The target is a CopC domain-containing protein from Pseudomonadota.

Target sequence: MKILHILAAAPVFLMSALPASAHTMIASSNIEEGAELAAAPEAFEFSFGKEVGLASLELETSEGEAIDLSFKRPQQMNEQFSVPLPALDTGSYVLKWRAVAKDGHVMQGEIDFTIAG

Starting minibinder sequence: DVLKAVIAFEKFMIKLIEDFKSGMYKFSYYYLEENSEDKDKADKELRKINEKIRADWYRLQLRLQADFFRFLLRLIRASQ

Co-folded model of the target and the binder:
Amino acid sequence: MKILHILAAAPVFLMSALPASAHTMIASSNIEEGAELAAAPEAFEFSFGKEVGLASLELETSEGEAIDLSFKRPQQMNEQFSVPLPALDTGSYVLKWRAVAKDGHVMQGEIDFTIAG
Amino acid sequence: DVLKAVIAFEKFMIKLIEDFKSGMYKFSYYYLEENSEDKDKADKELRKINEKIRADWYRLQLRLQADFFRFLLRLIRASQ
Repeated sequence: MKILHILAAAPVFLMSALPASAHTMIASSNIEEGAELAAAPEAFEFSFGKEVGLASLELETSEGEAIDLSFKRPQQMNEQFSVPLPALDTGSYVLKWRAVAKDGHVMQGEIDFTIAG
Repeated sequence: DVLKAVIAFEKFMIKLIEDFKSGMYKFSYYYLEENSEDKDKADKELRKINEKIRADWYRLQLRLQADFFRFLLRLIRASQ
């Protein structure tokens, strides 16, 4: 029956047409949330576990003072990134990142950490 | 015939979905680059734009599938 083939195909199209919400977090990093470090690593190294476009990375003190990074927007998607860090004084800091998934969903997050000295 | 029409439509929809995803990536990445002065504002505005585009896209997908289904029914009736 040709009608049976049509009815079986329609649910597959509807399921594939539904919007999907992608939620991506940093899968691994050399600076973990809440980390207490003796000194800043030479670079912030992190991975999303899938290809993303890294749109921005910012570093601030916990009081909101921006710390200049020599961040250059990557032109290609990648799973892993390495961004040089300056030497940091004892204190509390926040890394703020923004990325775009392969399907165009925008993701963002923060990592709080402390240099104890 | 009906089977050939279904296969052709499936291939068309798969490519359309992939092209849409690729376009959304390029648009979102370019938007954040071009609007980097106030990143929080850019993120909020981009989310609103993307939400509307995805809603319109979803509605188009449903319309295409419904129209294709109606076409298939006429094709089946004509083959009897």

Every structure and outcome here is computed rather than measured, with each effect resting on how a model rates the predicted interface.

Problem: What happens when the starting binder takes two mutations, tyrosine 30 to lysine and arginine 54 to tyrosine?

Solution: Predicted affinity rises, and this candidate becomes the running best, carrying both mutations forward. Position 30, in the binder's first helix, has no stable target contact before or after. In the second helix, Tyr54 keeps the arginine's hydrogen bond to the backbone of target Asp103 but gives up its contacts with His105. Elsewhere, binder Asn50 gains a hydrogen bond to the backbone of target Gly104, while the backbone of binder Tyr29 loses one to target Arg73. Neither mutation can take the credit alone.

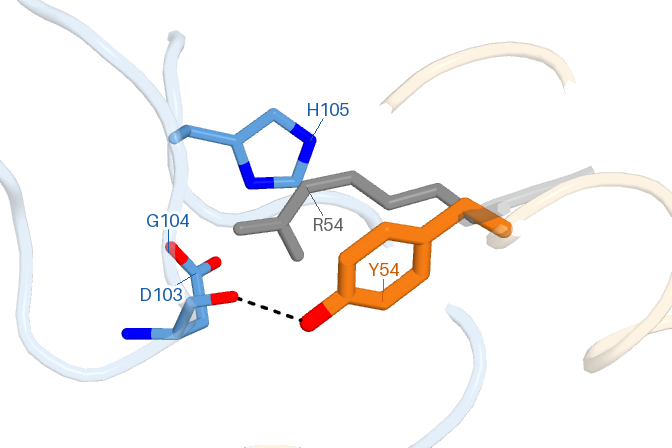
Arginine 54 to tyrosine, with the old side chain in gray, the new one in orange, and target Asp103, Gly104 and His105 in blue. In every panel, a dashed line is a polar contact in that particular model; the text follows the consensus of the predictions, so the two can differ.

Problem: How does the running best respond to leucine 32 to tryptophan plus arginine 47 to valine?

Solution: The calculation strongly disfavors the pair, and both are dropped. In the running best, Leu32 rests against target Ala55 and Val106, and binder Arg47 hydrogen bonds to that valine's backbone. The candidate cannot be placed reliably, so its contacts are unknown. Tryptophan may crowd the site, and a valine side chain cannot form the hydrogen bond, but either mutation could be responsible.

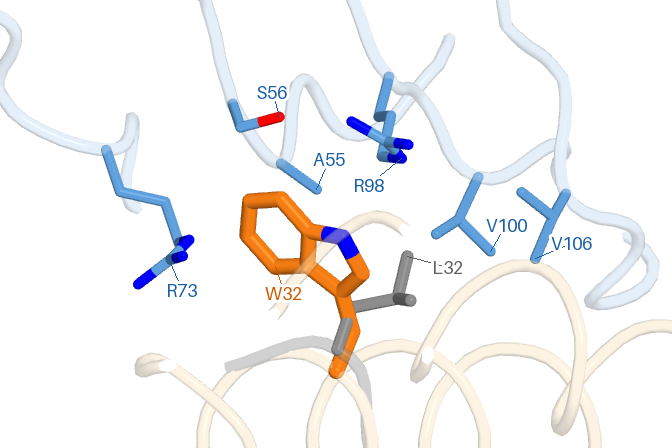
Leucine 32 to tryptophan, overlaid on the earlier pose, near target Ala55, Val100 and Val106.

Problem: What is the effect of tyrosine 58 to phenylalanine, in the second helix?

Solution: Predicted affinity holds steady, and the running best keeps its tyrosine. Tyr58 lies against target Ala17, which phenylalanine only grazes. Neither the hydroxyl group nor the closeness of this contact seems to matter much.

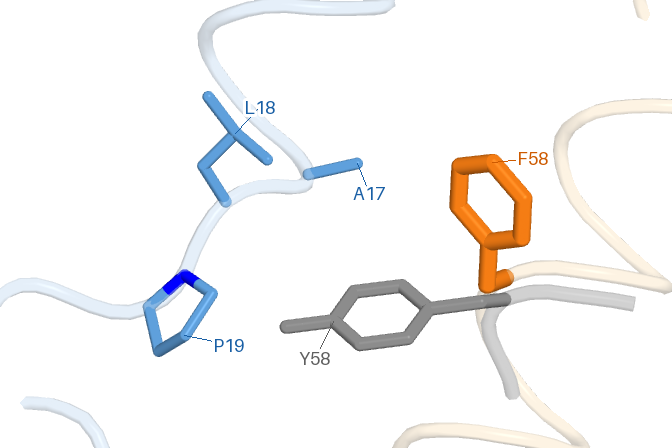
Tyrosine 58 to phenylalanine beside target Ala17, Leu18 and Pro19.

Problem: How does tyrosine 25 to valine, in the first helix, fare?

Solution: Predicted affinity falls, so Tyr25 stays. Its large side chain spans target Gly53, Met77, Val100, Ala101 and Lys102, whereas valine reaches only Met77 and Lys102. Binder Tyr29, one helical turn away, also loses its hydrogen bonds to the backbones of target Leu54 and Pro74. Valine is probably too short to cover this patch, and new contacts elsewhere with target Asp103 and Gln108 do not compensate.

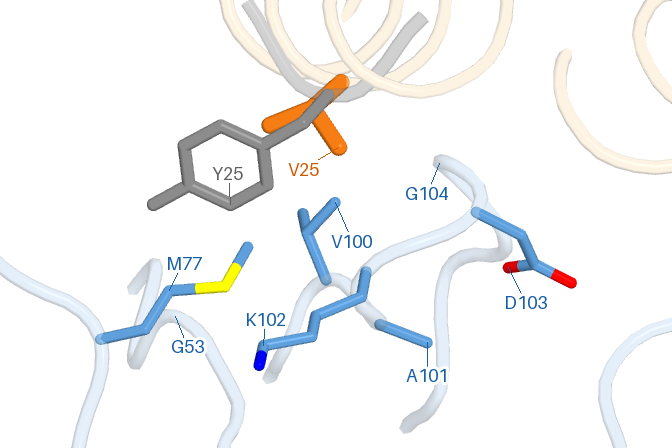
Tyrosine 25 to valine among target Gly53, Met77, Val100, Ala101 and Lys102.

Problem: What comes of pairing lysine 21 to valine with serine 28 to leucine?

Solution: Predicted affinity falls sharply, and the candidate is set aside. Both positions lie in the first helix, where Lys21 meets target Asp103 and binder Ser28 sits against target Gly104, hydrogen bonding to its backbone. No dependable arrangement emerges for the mutated complex. Valine removes a positive charge beside an acidic residue, and leucine may be too bulky so near the target backbone, but their effects cannot be separated.

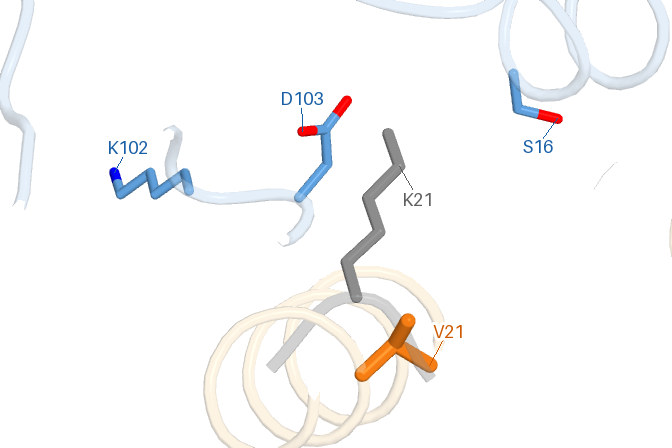
Lysine 21 to valine, overlaid on the earlier pose, with target Ser16, Lys102 and Asp103.

Problem: What about tyrosine 25 to alanine together with tyrosine 29 to phenylalanine?

Solution: This candidate is disfavored by the calculation and is not kept. Ala25 retains only target Lys102 from the broad patch that tyrosine covers. Binder Phe29 still lies across target Gly53, Leu54, Ala55, Arg73 and Val100, and its backbone gains a hydrogen bond to Arg73. Without a hydroxyl, however, it loses the bonds to the backbones of target Leu54 and Pro74. The earlier valine result makes the shortened residue 25 a plausible cause, though this pair does not isolate it.

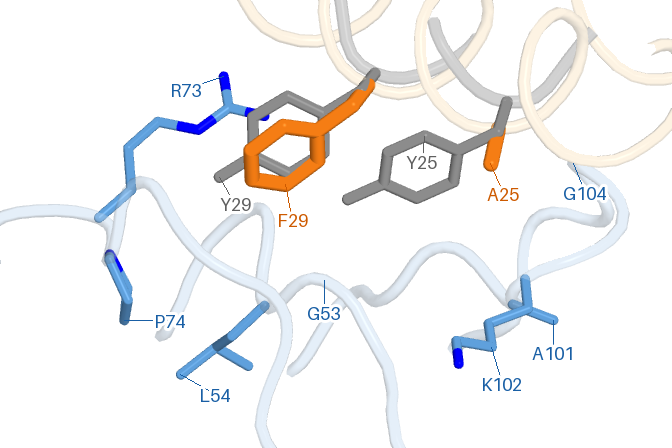
Tyrosine 25 to alanine and tyrosine 29 to phenylalanine, with target Gly53, Leu54, Arg73, Pro74 and Lys102.

Problem: What does a charge reversal, glutamate 10 to arginine, do?

Solution: The calculation shows no real preference, so Glu10 remains. Either side chain leans on target Phe13 from the first helix, although binder Phe69 loses touch with target Ile6 in the candidate. The sign of the charge appears unimportant here.

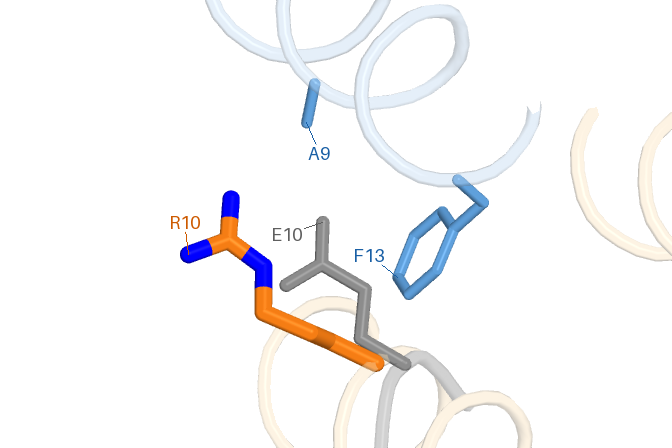
Glutamate 10 to arginine next to target Ala9 and Phe13.

Problem: How does a candidate with lysine 21 to histidine and lysine 39 to tryptophan compare?

Solution: Its predicted affinity falls, and both lysines stay. His21 still contacts target Asp103. In the second helix, Lys39 lies along target Ser56, Glu58 and Arg98 and forms a salt bridge with Glu58, while the uncharged tryptophan keeps only Ser56 and Arg98. Binder Glu33 also parts from target Arg73. The missing salt bridge is a reasonable explanation, but the histidine may contribute.

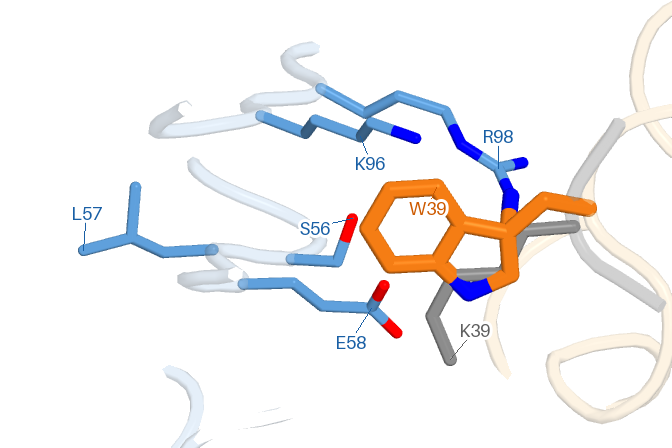
Lysine 39 to tryptophan facing target Ser56, Glu58 and Arg98.

Problem: What follows from serine 28 to alanine?

Solution: Predicted affinity is essentially unchanged, and the running best stands. Alanine still nestles against target Gly104 but cannot make serine's hydrogen bond to its backbone. That bond seems dispensable, or is offset by changes elsewhere, such as a regained hydrogen bond from the backbone of binder Tyr29 to target Arg73. Small size may matter more than polarity at position 28.

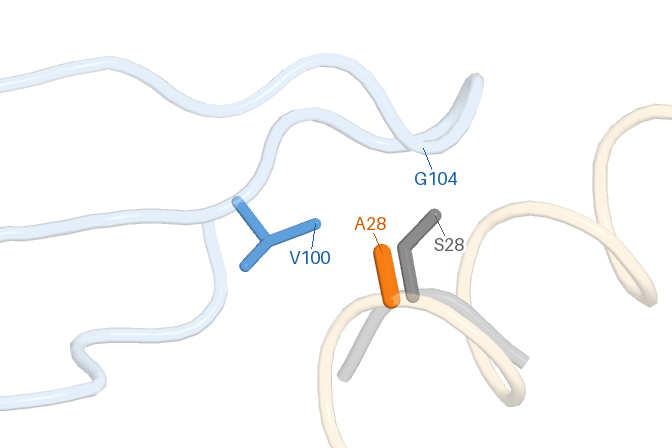
Serine 28 to alanine beside target Val100 and Gly104.

Problem: Where do isoleucine 17 to asparagine and isoleucine 76 to phenylalanine leave the design?

Solution: About level in predicted affinity, with neither mutation adopted. Binder Ile17 rests on target Ser16, which asparagine hardly reaches. Near the end of the second helix, Phe76 meets target Ile3 in place of Ile6, exchanging one hydrophobic partner for another. This helical part of the target appears accommodating.

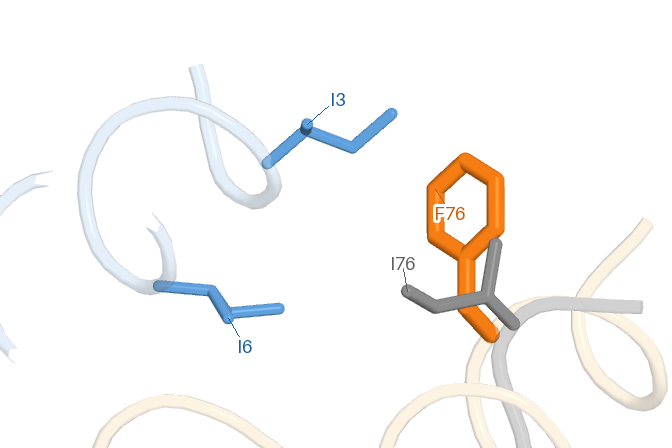
Isoleucine 76 to phenylalanine near target Ile3 and Ile6.

Problem: What happens with leucine 46 to lysine, in the second helix?

Solution: Predicted affinity falls steeply, so Leu46 is retained. Both side chains contact target Val106, so a lost partner at this position is not the explanation. Leucine suits that nonpolar valine, whereas lysine probably brings a charge into a place with little access to water. Other contacts rearrange too, with binder Phe69 and Leu72 leaving target Ile6, and binder Tyr29 fitting less closely against target Leu54.

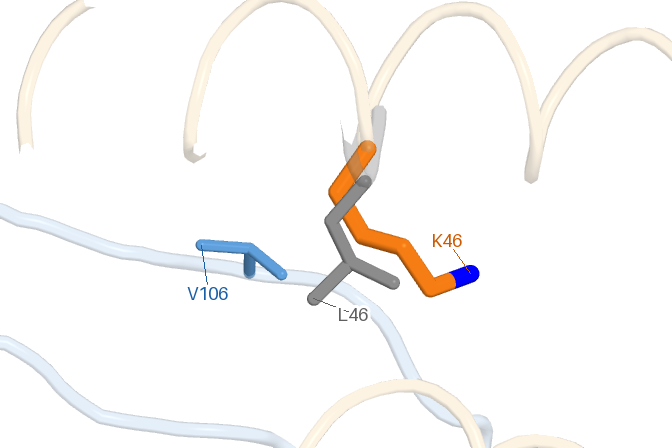
Leucine 46 to lysine against target Val106.

Problem: How does the calculation treat glutamine 65 to tyrosine?

Solution: It favors neither version, and Gln65 stays. From the second helix, tyrosine keeps glutamine's contact with target Phe13 and adds Ala10. Meanwhile, binder Phe9 loses target Phe13 and binder Phe69 loses target Ile6, so the larger side chain may simply redistribute the contacts.

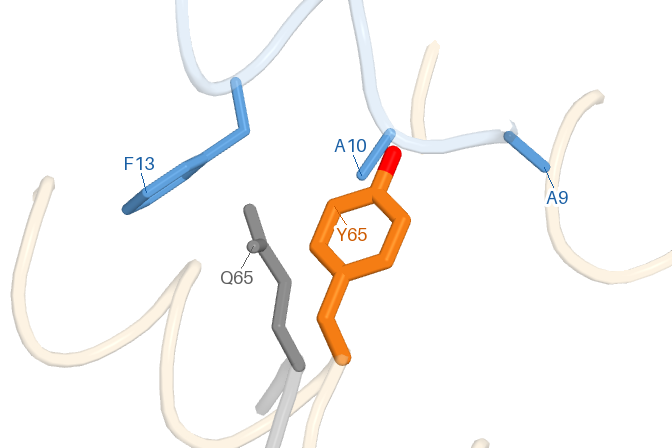
Glutamine 65 to tyrosine with target Ala9, Ala10 and Phe13.

Problem: What does phenylalanine 9 to alanine do in the first helix?

Solution: Predicted affinity scarcely moves, and the mutation is not carried forward. Binder Phe9 lies against target Phe13, while alanine finds no lasting partner, and neighboring binder Glu10 loses Phe13 as well. An aromatic pairing can look important in a structure, yet this one seems to contribute little.

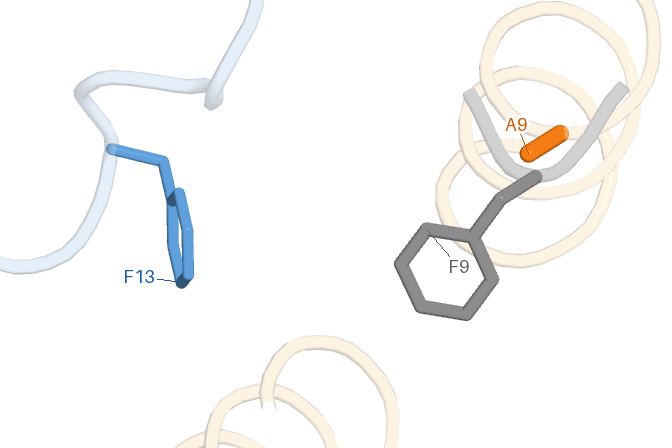
Phenylalanine 9 to alanine opposite target Phe13.

Problem: What is the result of tyrosine 29 to glutamine?

Solution: The calculation rates the two about equally, leaving the running best in place. Tyr29 covers target Gly53, Leu54, Ala55, Arg73 and Val100 and hydrogen bonds to the backbones of Leu54 and Pro74. Glutamine keeps the Val100 contact and forms a hydrogen bond to Arg73. The new bond may compensate, or the tyrosine may be worth less than its broad footprint suggests.

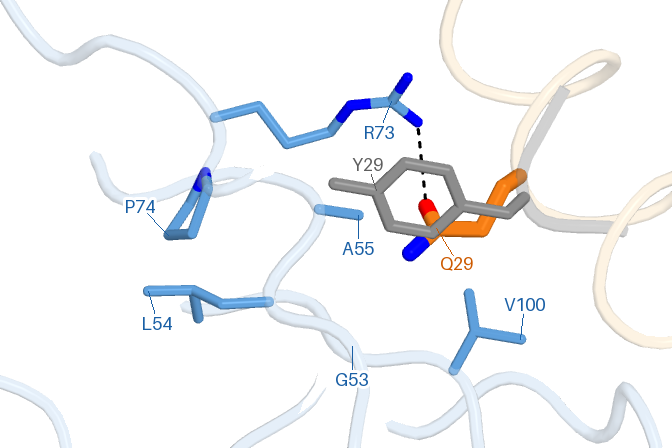
Tyrosine 29 to glutamine among target Leu54, Arg73, Pro74 and Val100.

Problem: How do arginine 47 to leucine and glutamine 65 to lysine fare together?

Solution: They are heavily disfavored by the calculation, and neither is kept. Leu47 loses arginine's hydrogen bond to the backbone of target Val106 and makes no stable contact in its place. Binder Lys65 leaves target Phe13 and only brushes Ala10. The binder also shifts on the target, with its Phe9 and Glu10 separating from target Phe13. Both candidates that replace Arg47 do very poorly, which suggests that it matters, but each carries a second mutation.

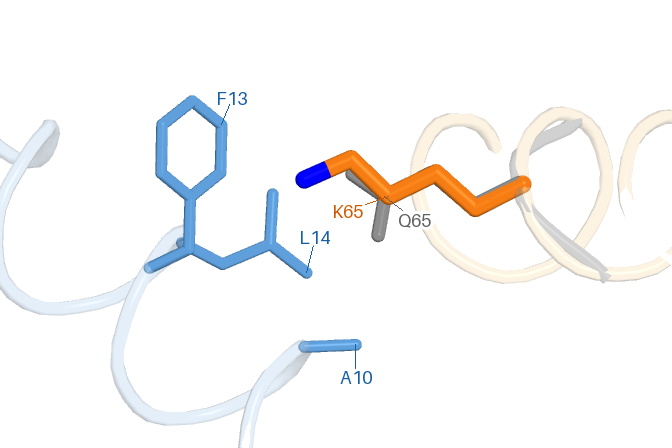
Glutamine 65 to lysine, with the old binder overlaid on the new pose, near target Ala10, Phe13 and Leu14.

Problem: What about methionine 13 to glutamine combined with isoleucine 76 to methionine?

Solution: There is no clear change in predicted affinity, so the running best carries on. Binder Gln13 reaches target Phe13, where methionine has no consistent contact, while binder Phe9 loses that same partner. Binder Met76 trades target Ile6 for Ile3. Again, contacts with this end of the target seem interchangeable.

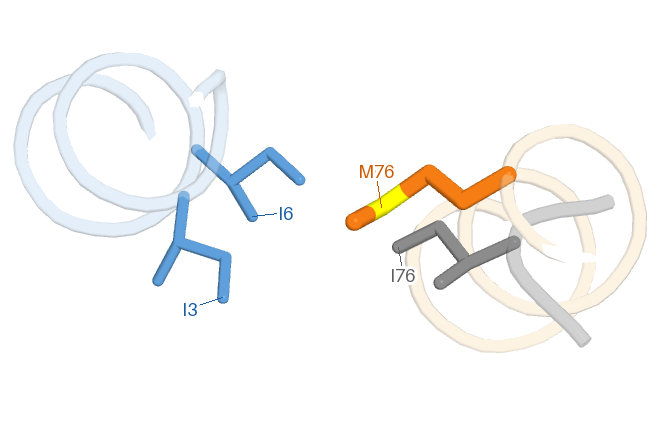
Isoleucine 76 to methionine beside target Ile3 and Ile6.

Problem: How does asparagine 50 to histidine, in the second helix, affect the design?

Solution: Predicted affinity falls, and Asn50 stays. Its compact amide hydrogen bonds to the backbone of target Gly104, which histidine merely skims. Binder Arg47 also loses its hydrogen bond to the backbone of target Val106. Histidine can form hydrogen bonds, but its ring probably has the wrong geometry for this strand and disturbs the neighboring arginine.

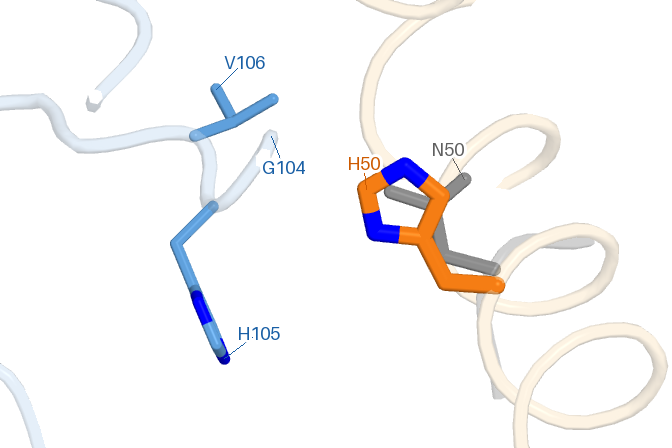
Asparagine 50 to histidine along target Gly104, His105 and Val106.

Problem: What is the effect of tyrosine 29 to methionine?

Solution: The calculation favors it, and this candidate becomes the running best. Met29 keeps contact with target Gly53, Ala55, Arg73 and Val100, and its backbone hydrogen bonds to Arg73, although tyrosine's bonds to target Leu54 and Pro74 disappear. Binder Ser28 now touches target Val100, and binder Asp43 hydrogen bonds to target Gln108, while binder Phe69 and Leu72 leave target Ile6. Since glutamine only matches tyrosine, flexibility alone seems insufficient. A side chain that is both flexible and nonpolar may settle better into this patch.

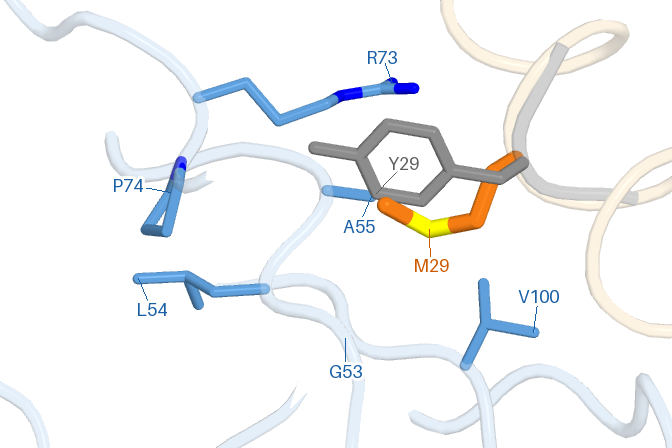
Tyrosine 29 to methionine among target Gly53, Ala55, Arg73 and Val100.

Problem: With Met29 in place, what does glutamate 10 to aspartate do?

Solution: Predicted affinity stays about the same, and Glu10 is kept. In this running best, glutamate rests on target Ala9, while the shorter aspartate makes only glancing contact with Ala9 and Phe13. As with arginine earlier, the position seems tolerant of a different side chain.

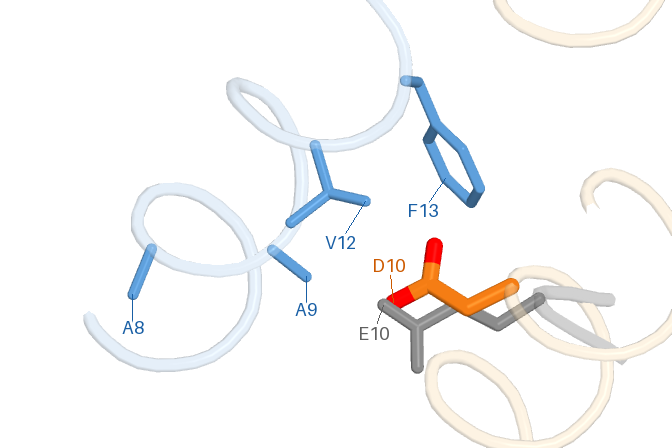
Glutamate 10 to aspartate near target Ala8, Ala9, Val12 and Phe13.

The best design overall carries tyrosine 29 to methionine, tyrosine 30 to lysine and arginine 54 to tyrosine. Its predicted affinity is far above that of the start, and its interface is modelled with confidence.

Final sequence: DVLKAVIAFEKFMIKLIEDFKSGMYKFSMKYLEENSEDKDKADKELRKINEKIYADWYRLQLRLQADFFRFLLRLIRASQ

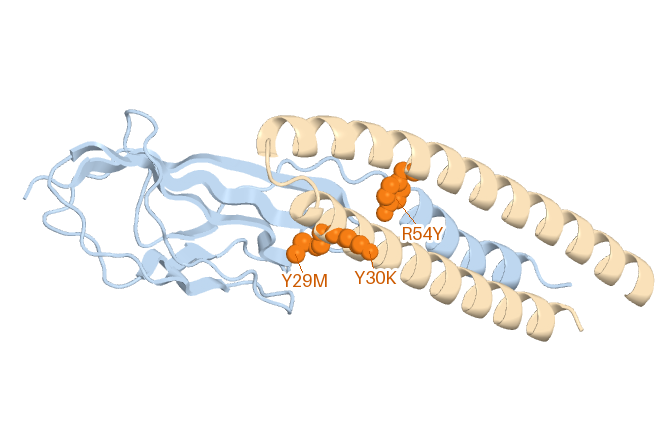
The whole final complex, with the target in pale blue, the binder in pale orange and the side chains that differ from the start as orange spheres.

The predictions favor a binder that fits closely against the target's strands and their adjoining loops. On the first helix, that means a large side chain such as Tyr25 over target Gly53, Met77 and Val100, with a flexible, nonpolar methionine at binder position 29. On the second, it means hydrophobic Leu46 against target Val106 and the amide of binder Asn50 at the backbone of target Gly104.

Paired mutations give less certain support to binder Arg47 at the backbone of target Val106, binder Lys39 opposite target Glu58, and binder Lys21 beside target Asp103. The same caution applies to the binder's Leu32, its Lys30 and Tyr54 combination, and the need for a small residue at 28, where serine and alanine both serve.

The calculation disfavors shrinking binder position 25, putting lysine at 46 or histidine at 50, and combinations that remove Arg47 or add bulk at 28, 32 or 39. Binder positions 9, 10, 13, 17, 58 and 76, which face the target's largely helical N-terminal segment, tolerate the mutations tried but offer no predicted gain.